Mutating a minibinder against sporulation protein Spo0E

The target is sporulation protein Spo0E from Bacillota: MKTSNCSTHTTSNEAQILYARITKVKAELHELVKNLGMVHELTVAKSQELDVVVNEYMTHKNQL

The starting binder has 90 residues: SFMAGFSPLEKRNMKIFITAMEGMKDSSDDEIFDYALKNAKKGAAHVIKLFIYGMLGVSLNSEKEVIEYLKNNKKEVVKAIREMVKEYAI

Co-folded model of the target and the binder:
């Protein structure tokens, strides 16, 4: 009886935290594009970091 | 998605373009245009060419043609950028 509510609440909080991380990483990517360009190795690495966080977020979202 | 036929590098660069433009969704048309033009001149002409082809159906063959198209079609390009962000950004 107690597992469903705890899982749902924890999943919602974790999704919110992950959404905030996505927003932060997107802002960092934007600055790298501005300063170094879209094809720079550091810009590409940041885009790969964003993919990881987005995949984690989508996994949690689908569990809701 | 319009990226299905892209190489891994092209997909990566397009994702970067989409994400950067999402960060500017509340920016003016002039700011969005200047950002796109700056990146076309700084090595992103190929991905902007692919964007133009995928969203506007226009085939361009060089960085020079991409830059000229942007300059001559600013309003249409900015509208297409905003539509791309709406449809494909996460």
């Amino acid at each position: 009886m107690k597992t469903s509510n705890c899982s749902t609440h924890t999943t919602s909080n974790e999704a919110q935290i992950l959404y905030a991380r996505i927003t932060k990483v997107k802002a960092e990517l934007h600055e790298l594009v501005k300063n170094l360009g879209m094809v720079h190795e550091l810009t590409v690495a940041k885009s790969q970091e964003l993919d990881v966080v987005v995949n984690e977020y989508m996994t949690h979202k689908n569990q809701l | 998605s319009f990226m299905a036929g892209f190489s891994p590098l092209e997909k990566r660069n397009m994702k970067i373009f989409i994400t950067a433009m999402e960060g500017m969704k509340d920016s003016s048309d002039d700011e969005i245009f200047d950002y796109a033009l700056k990146n076309a001149k700084k090595g992103a002409a190929h991905v902007i060419k692919l964007f133009i082809y995928g969203m506007l159906g226009v085939s361009l063959n060089s960085e020079k043609e991409v830059i000229e198209y942007l300059k001559n079609n600013k309003k249409e390009v900015v509208k297409a950028i905003r539509e791309m962000v709406k449809e494909y950004a996460i």

All structures and effects on binding described here are computed predictions, not laboratory measurements.

What does Glu22Gln do to the binder's first helix, where Glu22 lies against the target's Lys26 and forms a salt bridge with it? The mutation is predicted to be deleterious. No reliable bound arrangement emerges, so new contacts cannot be described, but glutamine keeps roughly the same shape, which suggests that the negative charge matters.

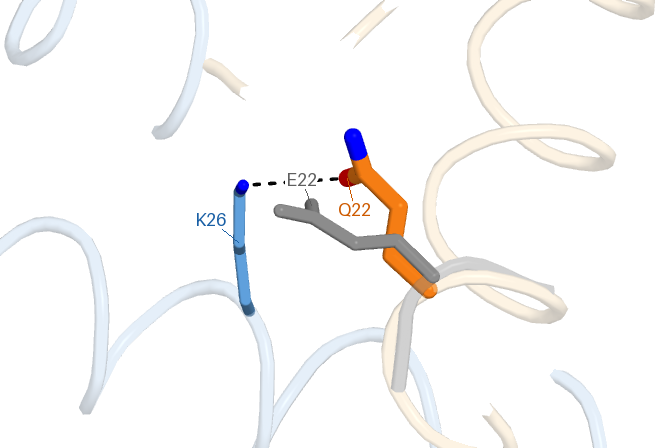
Glu22Gln beside the target's Lys26, with the old side chain gray, the new one orange and target residues blue. Throughout, dashed lines are the polar contacts of just the one model drawn; the text goes by what most predictions agree on, which may be fewer bonds.

How does Ile16Pro fare, replacing a first-helix residue that touches the target's Met38, Thr43, Val44 and Ser47? Predicted binding is reduced, and the mutant cannot be placed with confidence. Proline probably disturbs the helix while also removing hydrophobic surface.

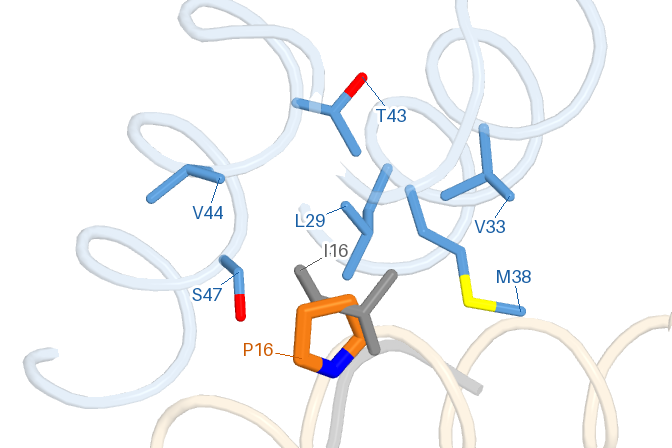
Ile16Pro with the target's Met38, Thr43, Val44 and Ser47.

In the binder's second helix, Asn39 rests against the target's Met38. What follows from Asn39Gln? The modelled interface improves greatly, and this mutant becomes the best design so far. Gln39 keeps the Met38 contact and adds a hydrogen bond to the backbone of the target's Val33. Its extra methylene likely brings the amide within reach.

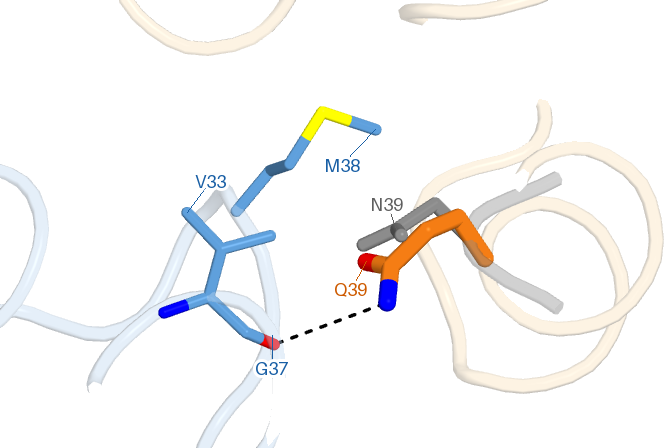
Asn39Gln with the target's Val33, Gly37 and Met38.

With Gln39 in place, what about Gly23Leu, at a first-helix position that only grazes the target's His30? This mutant is expected to be a weaker binder. Leu23 does press against His30, but its bulk may interfere with the close approach of the two helices.

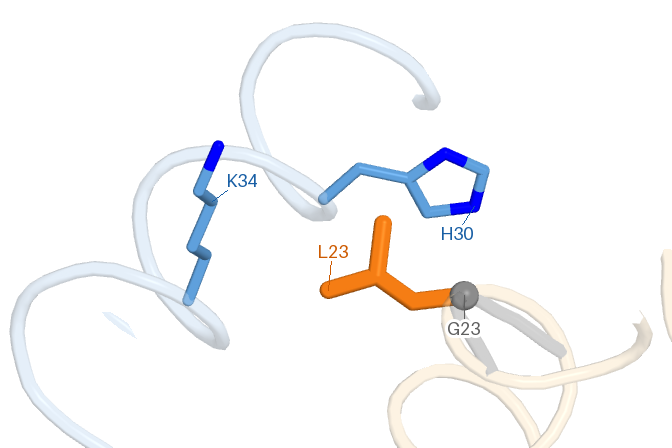
Gly23Leu near the target's His30 and Lys34, with the old binder laid onto the new pose.

How does Ile16Val affect the binder's contact with the target patch spanning Met38 to Ser47? The modelled interface deteriorates. Val16 retains Met38 but no longer reaches Thr43, Val44 or Ser47, so isoleucine's one additional carbon seems important for covering this surface.

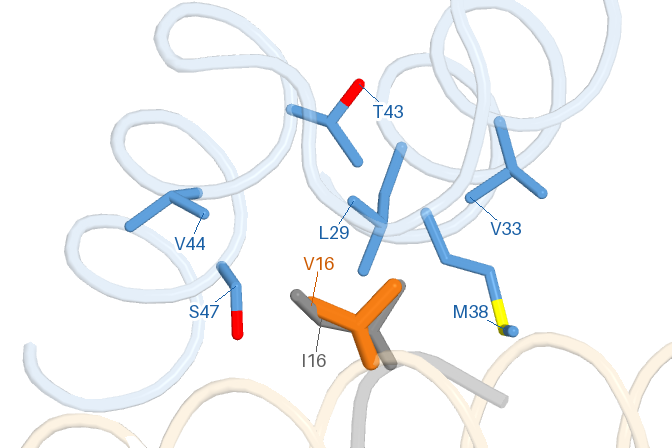
Ile16Val with the target's Met38, Thr43, Val44 and Ser47.

Ile48, in the binder's third helix, makes only glancing contact with the target's Met38. What does Ile48Met bring? It is predicted to be neutral and is not kept. Met48 remains just as peripheral, which may explain the tolerance. Elsewhere, the binder's Thr19 gains a backbone hydrogen bond to the target's His30, while its Ala20 and Tyr35 lose contact with the target's Val33.

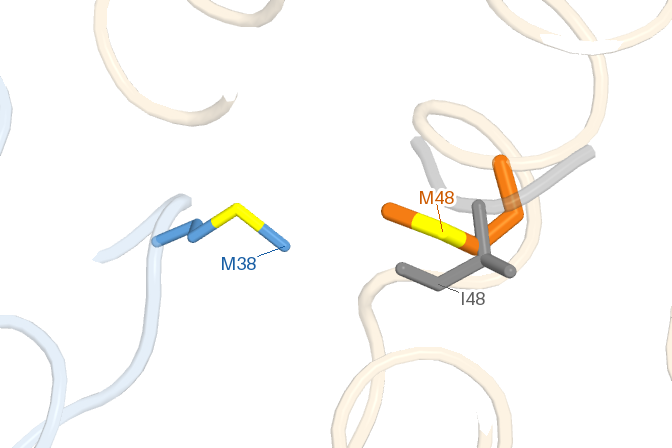
Ile48Met beside the target's Met38.

The binder's last residue, Ile90, touches the target's Val54 and hydrogen bonds through its backbone to Lys26. How does Ile90Tyr compare? Predicted binding is essentially unchanged, so Ile90 stays. Tyr90 makes both of the same contacts, presumably because the backbone bond needs no particular side chain and either residue can lean on a valine.

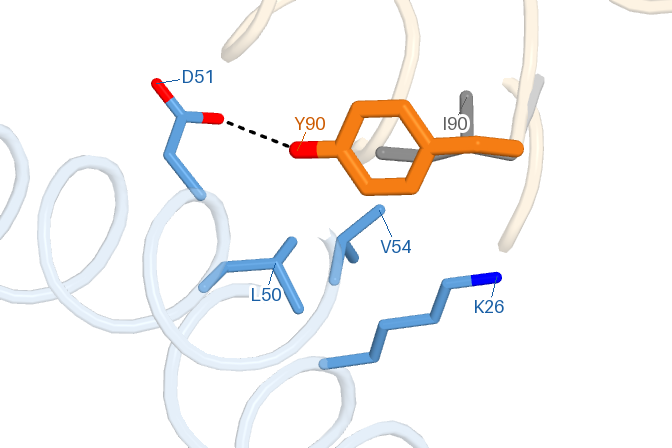
Ile90Tyr with the target's Lys26, Leu50, Asp51 and Val54.

What happens when Gly23Asn puts a polar side chain where the binder's glycine skims the target's His30? The change is predicted to be deleterious. Asn23 both touches His30 and hydrogen bonds to it, so the contacts alone do not explain the result. Taken with the leucine mutant, it suggests that this position has little room to spare.

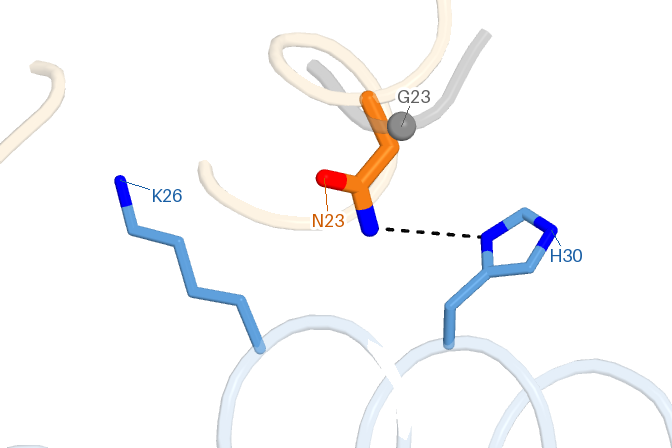
Gly23Asn with the target's Lys26 and His30.

Arg12, in the binder's first helix, lies along the target's Val44, Ser47 and Gln48, hydrogen bonds to the side chain and backbone of Ser47, and forms a salt bridge with Asp51. What is the effect of Arg12Tyr? Predicted binding is sharply reduced, with no dependable placement on the target. A rigid, uncharged ring probably cannot reproduce arginine's polar network.

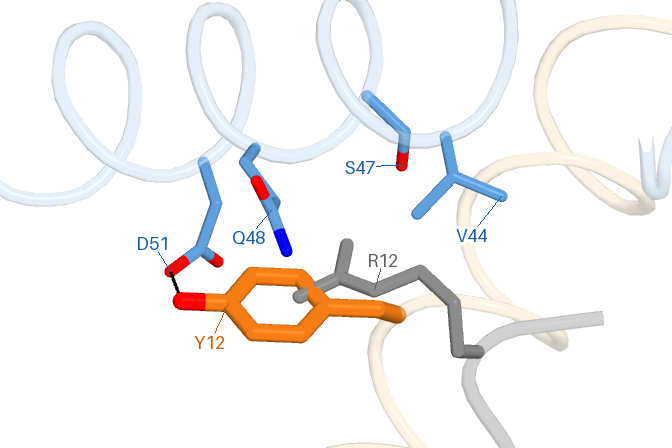
Arg12Tyr with the target's Val44, Ser47, Gln48 and Asp51.

How does Lys42Asn play out in a binder loop, where the lysine hydrogen bonds to the backbone of the target's Lys34? It is predicted to be beneficial and joins Gln39 in the best design so far. Asn42 has no consistent contact with the target, while the binder's Thr19 gains a backbone hydrogen bond to the target's His30 and loses contact with Lys26. These shifts do not clearly explain the gain, though removing a positive charge near Lys34 may ease repulsion.

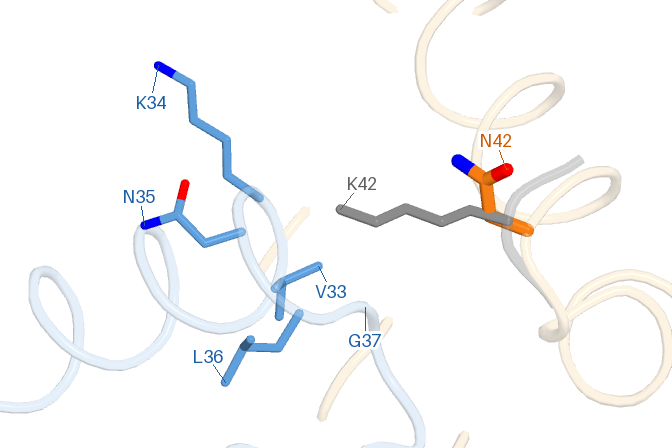
Lys42Asn beside the target's stretch from Val33 to Gly37.

What if Glu22Asp shortens the binder's salt-bridge partner for the target's Lys26? The mutant is expected to be a much weaker binder. Asp22 still makes the bridge, so charge alone appears insufficient. Perhaps the shorter side chain reaches the lysine only at a cost to the surrounding geometry.

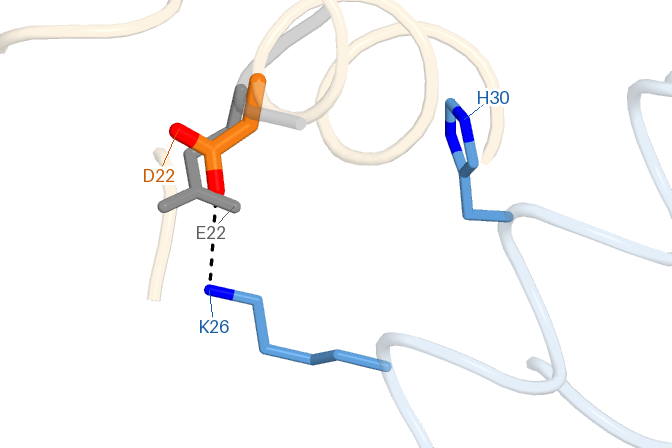
Glu22Asp with the target's Lys26 and His30.

In the best design so far, Tyr35 of the second helix leans on the target's Val33. What comes of Tyr35Met? Predicted binding is improved, and the mutation is carried forward. Met35 lies against the target's Lys34 instead. The binder's Thr19 and Glu22 gain packing against the target's Lys26, and the backbone hydrogen bond to His30 passes from Thr19 to Ala20. Meanwhile, the binder's Arg12 and Ile16 lose touch with the target's Val44 and Thr43, respectively. A slimmer, flexible side chain may let the binder settle more favorably.

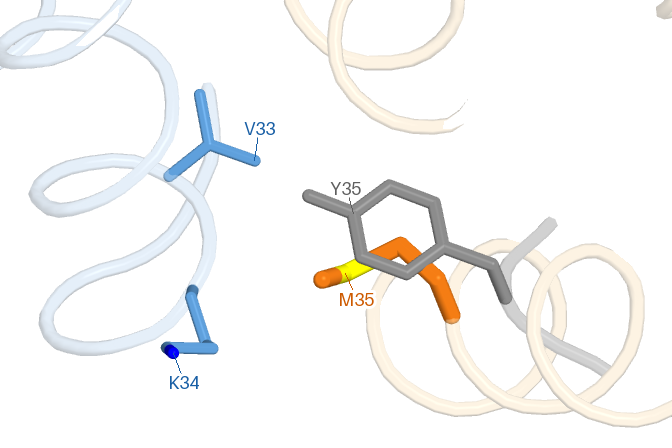
Tyr35Met with the target's Val33 and Lys34.

Asn13, in the binder's first helix, hardly reaches the target's Val39. How does Asn13Leu fare? It is predicted to be neutral, and Asn13 is retained. Leu13 contacts the target's Met38 and Val39, and the binder's Ile16 regains Thr43, but its Glu22 stops packing against the target's Lys26. The gains and the loss may cancel.

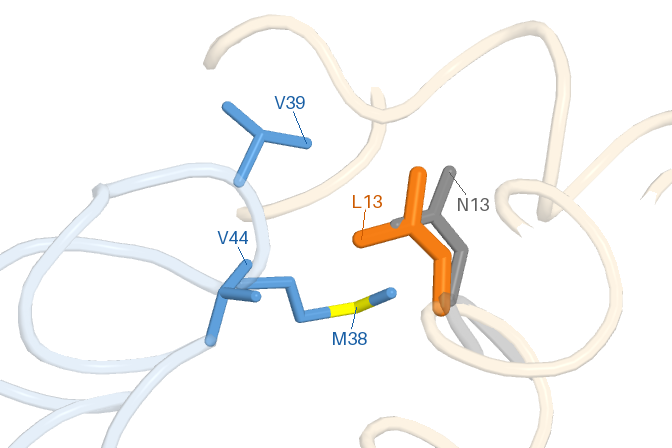
Asn13Leu with the target's Met38, Val39 and Val44.

What does Ala44Leu do in the binder loop where alanine sits against the target's Met38? The modelled interface deteriorates severely, leaving no trustworthy bound arrangement. Met38 is already surrounded by the binder's Ile16, Phe17, Gln39 and Val47, so leucine probably crowds its pocket.

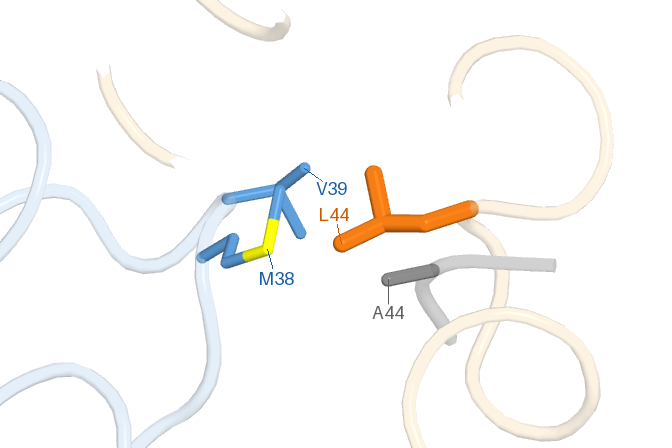
Ala44Leu with the target's Met38 and Val39.

Lys15, in the binder's first helix, forms a salt bridge with the target's Asp51. How does Lys15Arg compare? Predicted binding is reduced. Arg15 only brushes Asp51, and the binder's Arg12 regains the target's Val44 but loses its hydrogen bonds and packing with Ser47. The larger charged group may push its neighbor out of position.

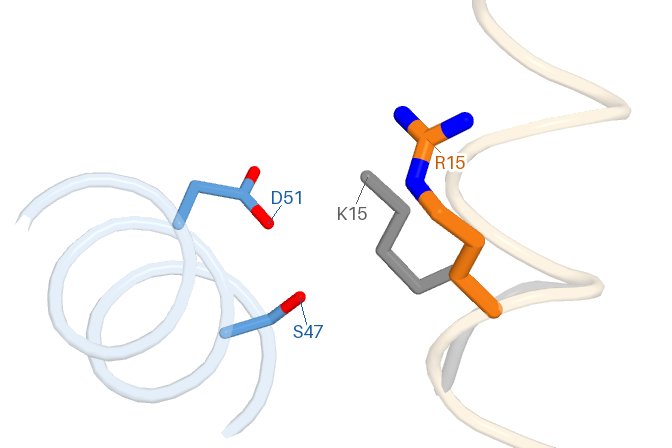
Lys15Arg with the target's Ser47 and Asp51.

With Met35 present, the binder's Glu22 both lies against the target's Lys26 and pairs with its charge. What does Glu22Asp do in this setting? It is predicted to be deleterious. Asp22 keeps the salt bridge but not the packing, and the binder's Arg12 loses its contacts with the target's Ser47. Glutamate's length may help keep the whole helix aligned.

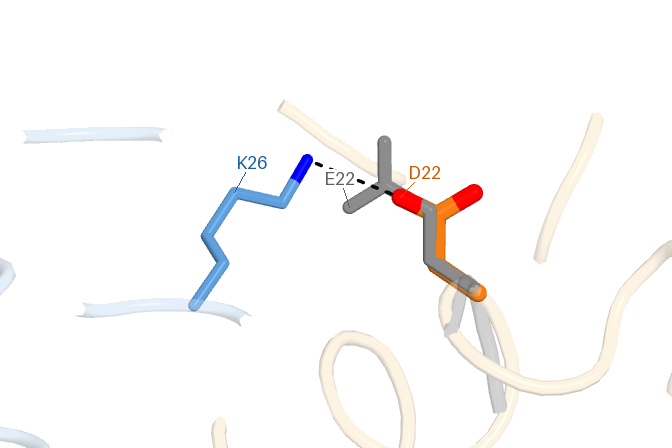
Glu22Asp beside the target's Lys26.

The best design overall combines Asn39Gln, Lys42Asn and Tyr35Met, and is expected to be a far stronger binder than the start. Its sequence is: SFMAGFSPLEKRNMKIFITAMEGMKDSSDDEIFDMALKQAKNGAAHVIKLFIYGMLGVSLNSEKEVIEYLKNNKKEVVKAIREMVKEYAI

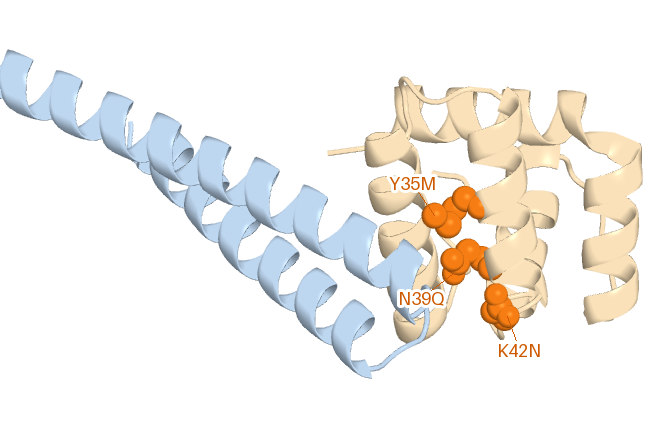
The final complex, with the target pale blue, the binder pale orange and the side chains that differ from the start as orange spheres.

The predictions favor a binder whose first helix carries well-placed charges: Arg12 for the target's Ser47 and Asp51, Lys15 for Asp51, and the full length of Glu22 for Lys26. They also favor a snug pocket for the target's Met38, formed by the binder's Ile16, Phe17, Gln39, Val47 and a small Ala44, with Gln39 long enough to hydrogen bond to the target backbone. Near the target's Lys34, flexible methionine is preferred to tyrosine at binder position 35, and neutral asparagine to lysine at 42. Positions 13, 48 and 90 tolerate the substitutions tried without predicted gain.

The predictions argue against proline or a shorter side chain at binder position 16, added bulk at 23 or 44, and loss of charge at 12 or 22. Even the charge-preserving swaps at 15 and 22 reduce predicted binding, so reach and shape appear to matter along with charge.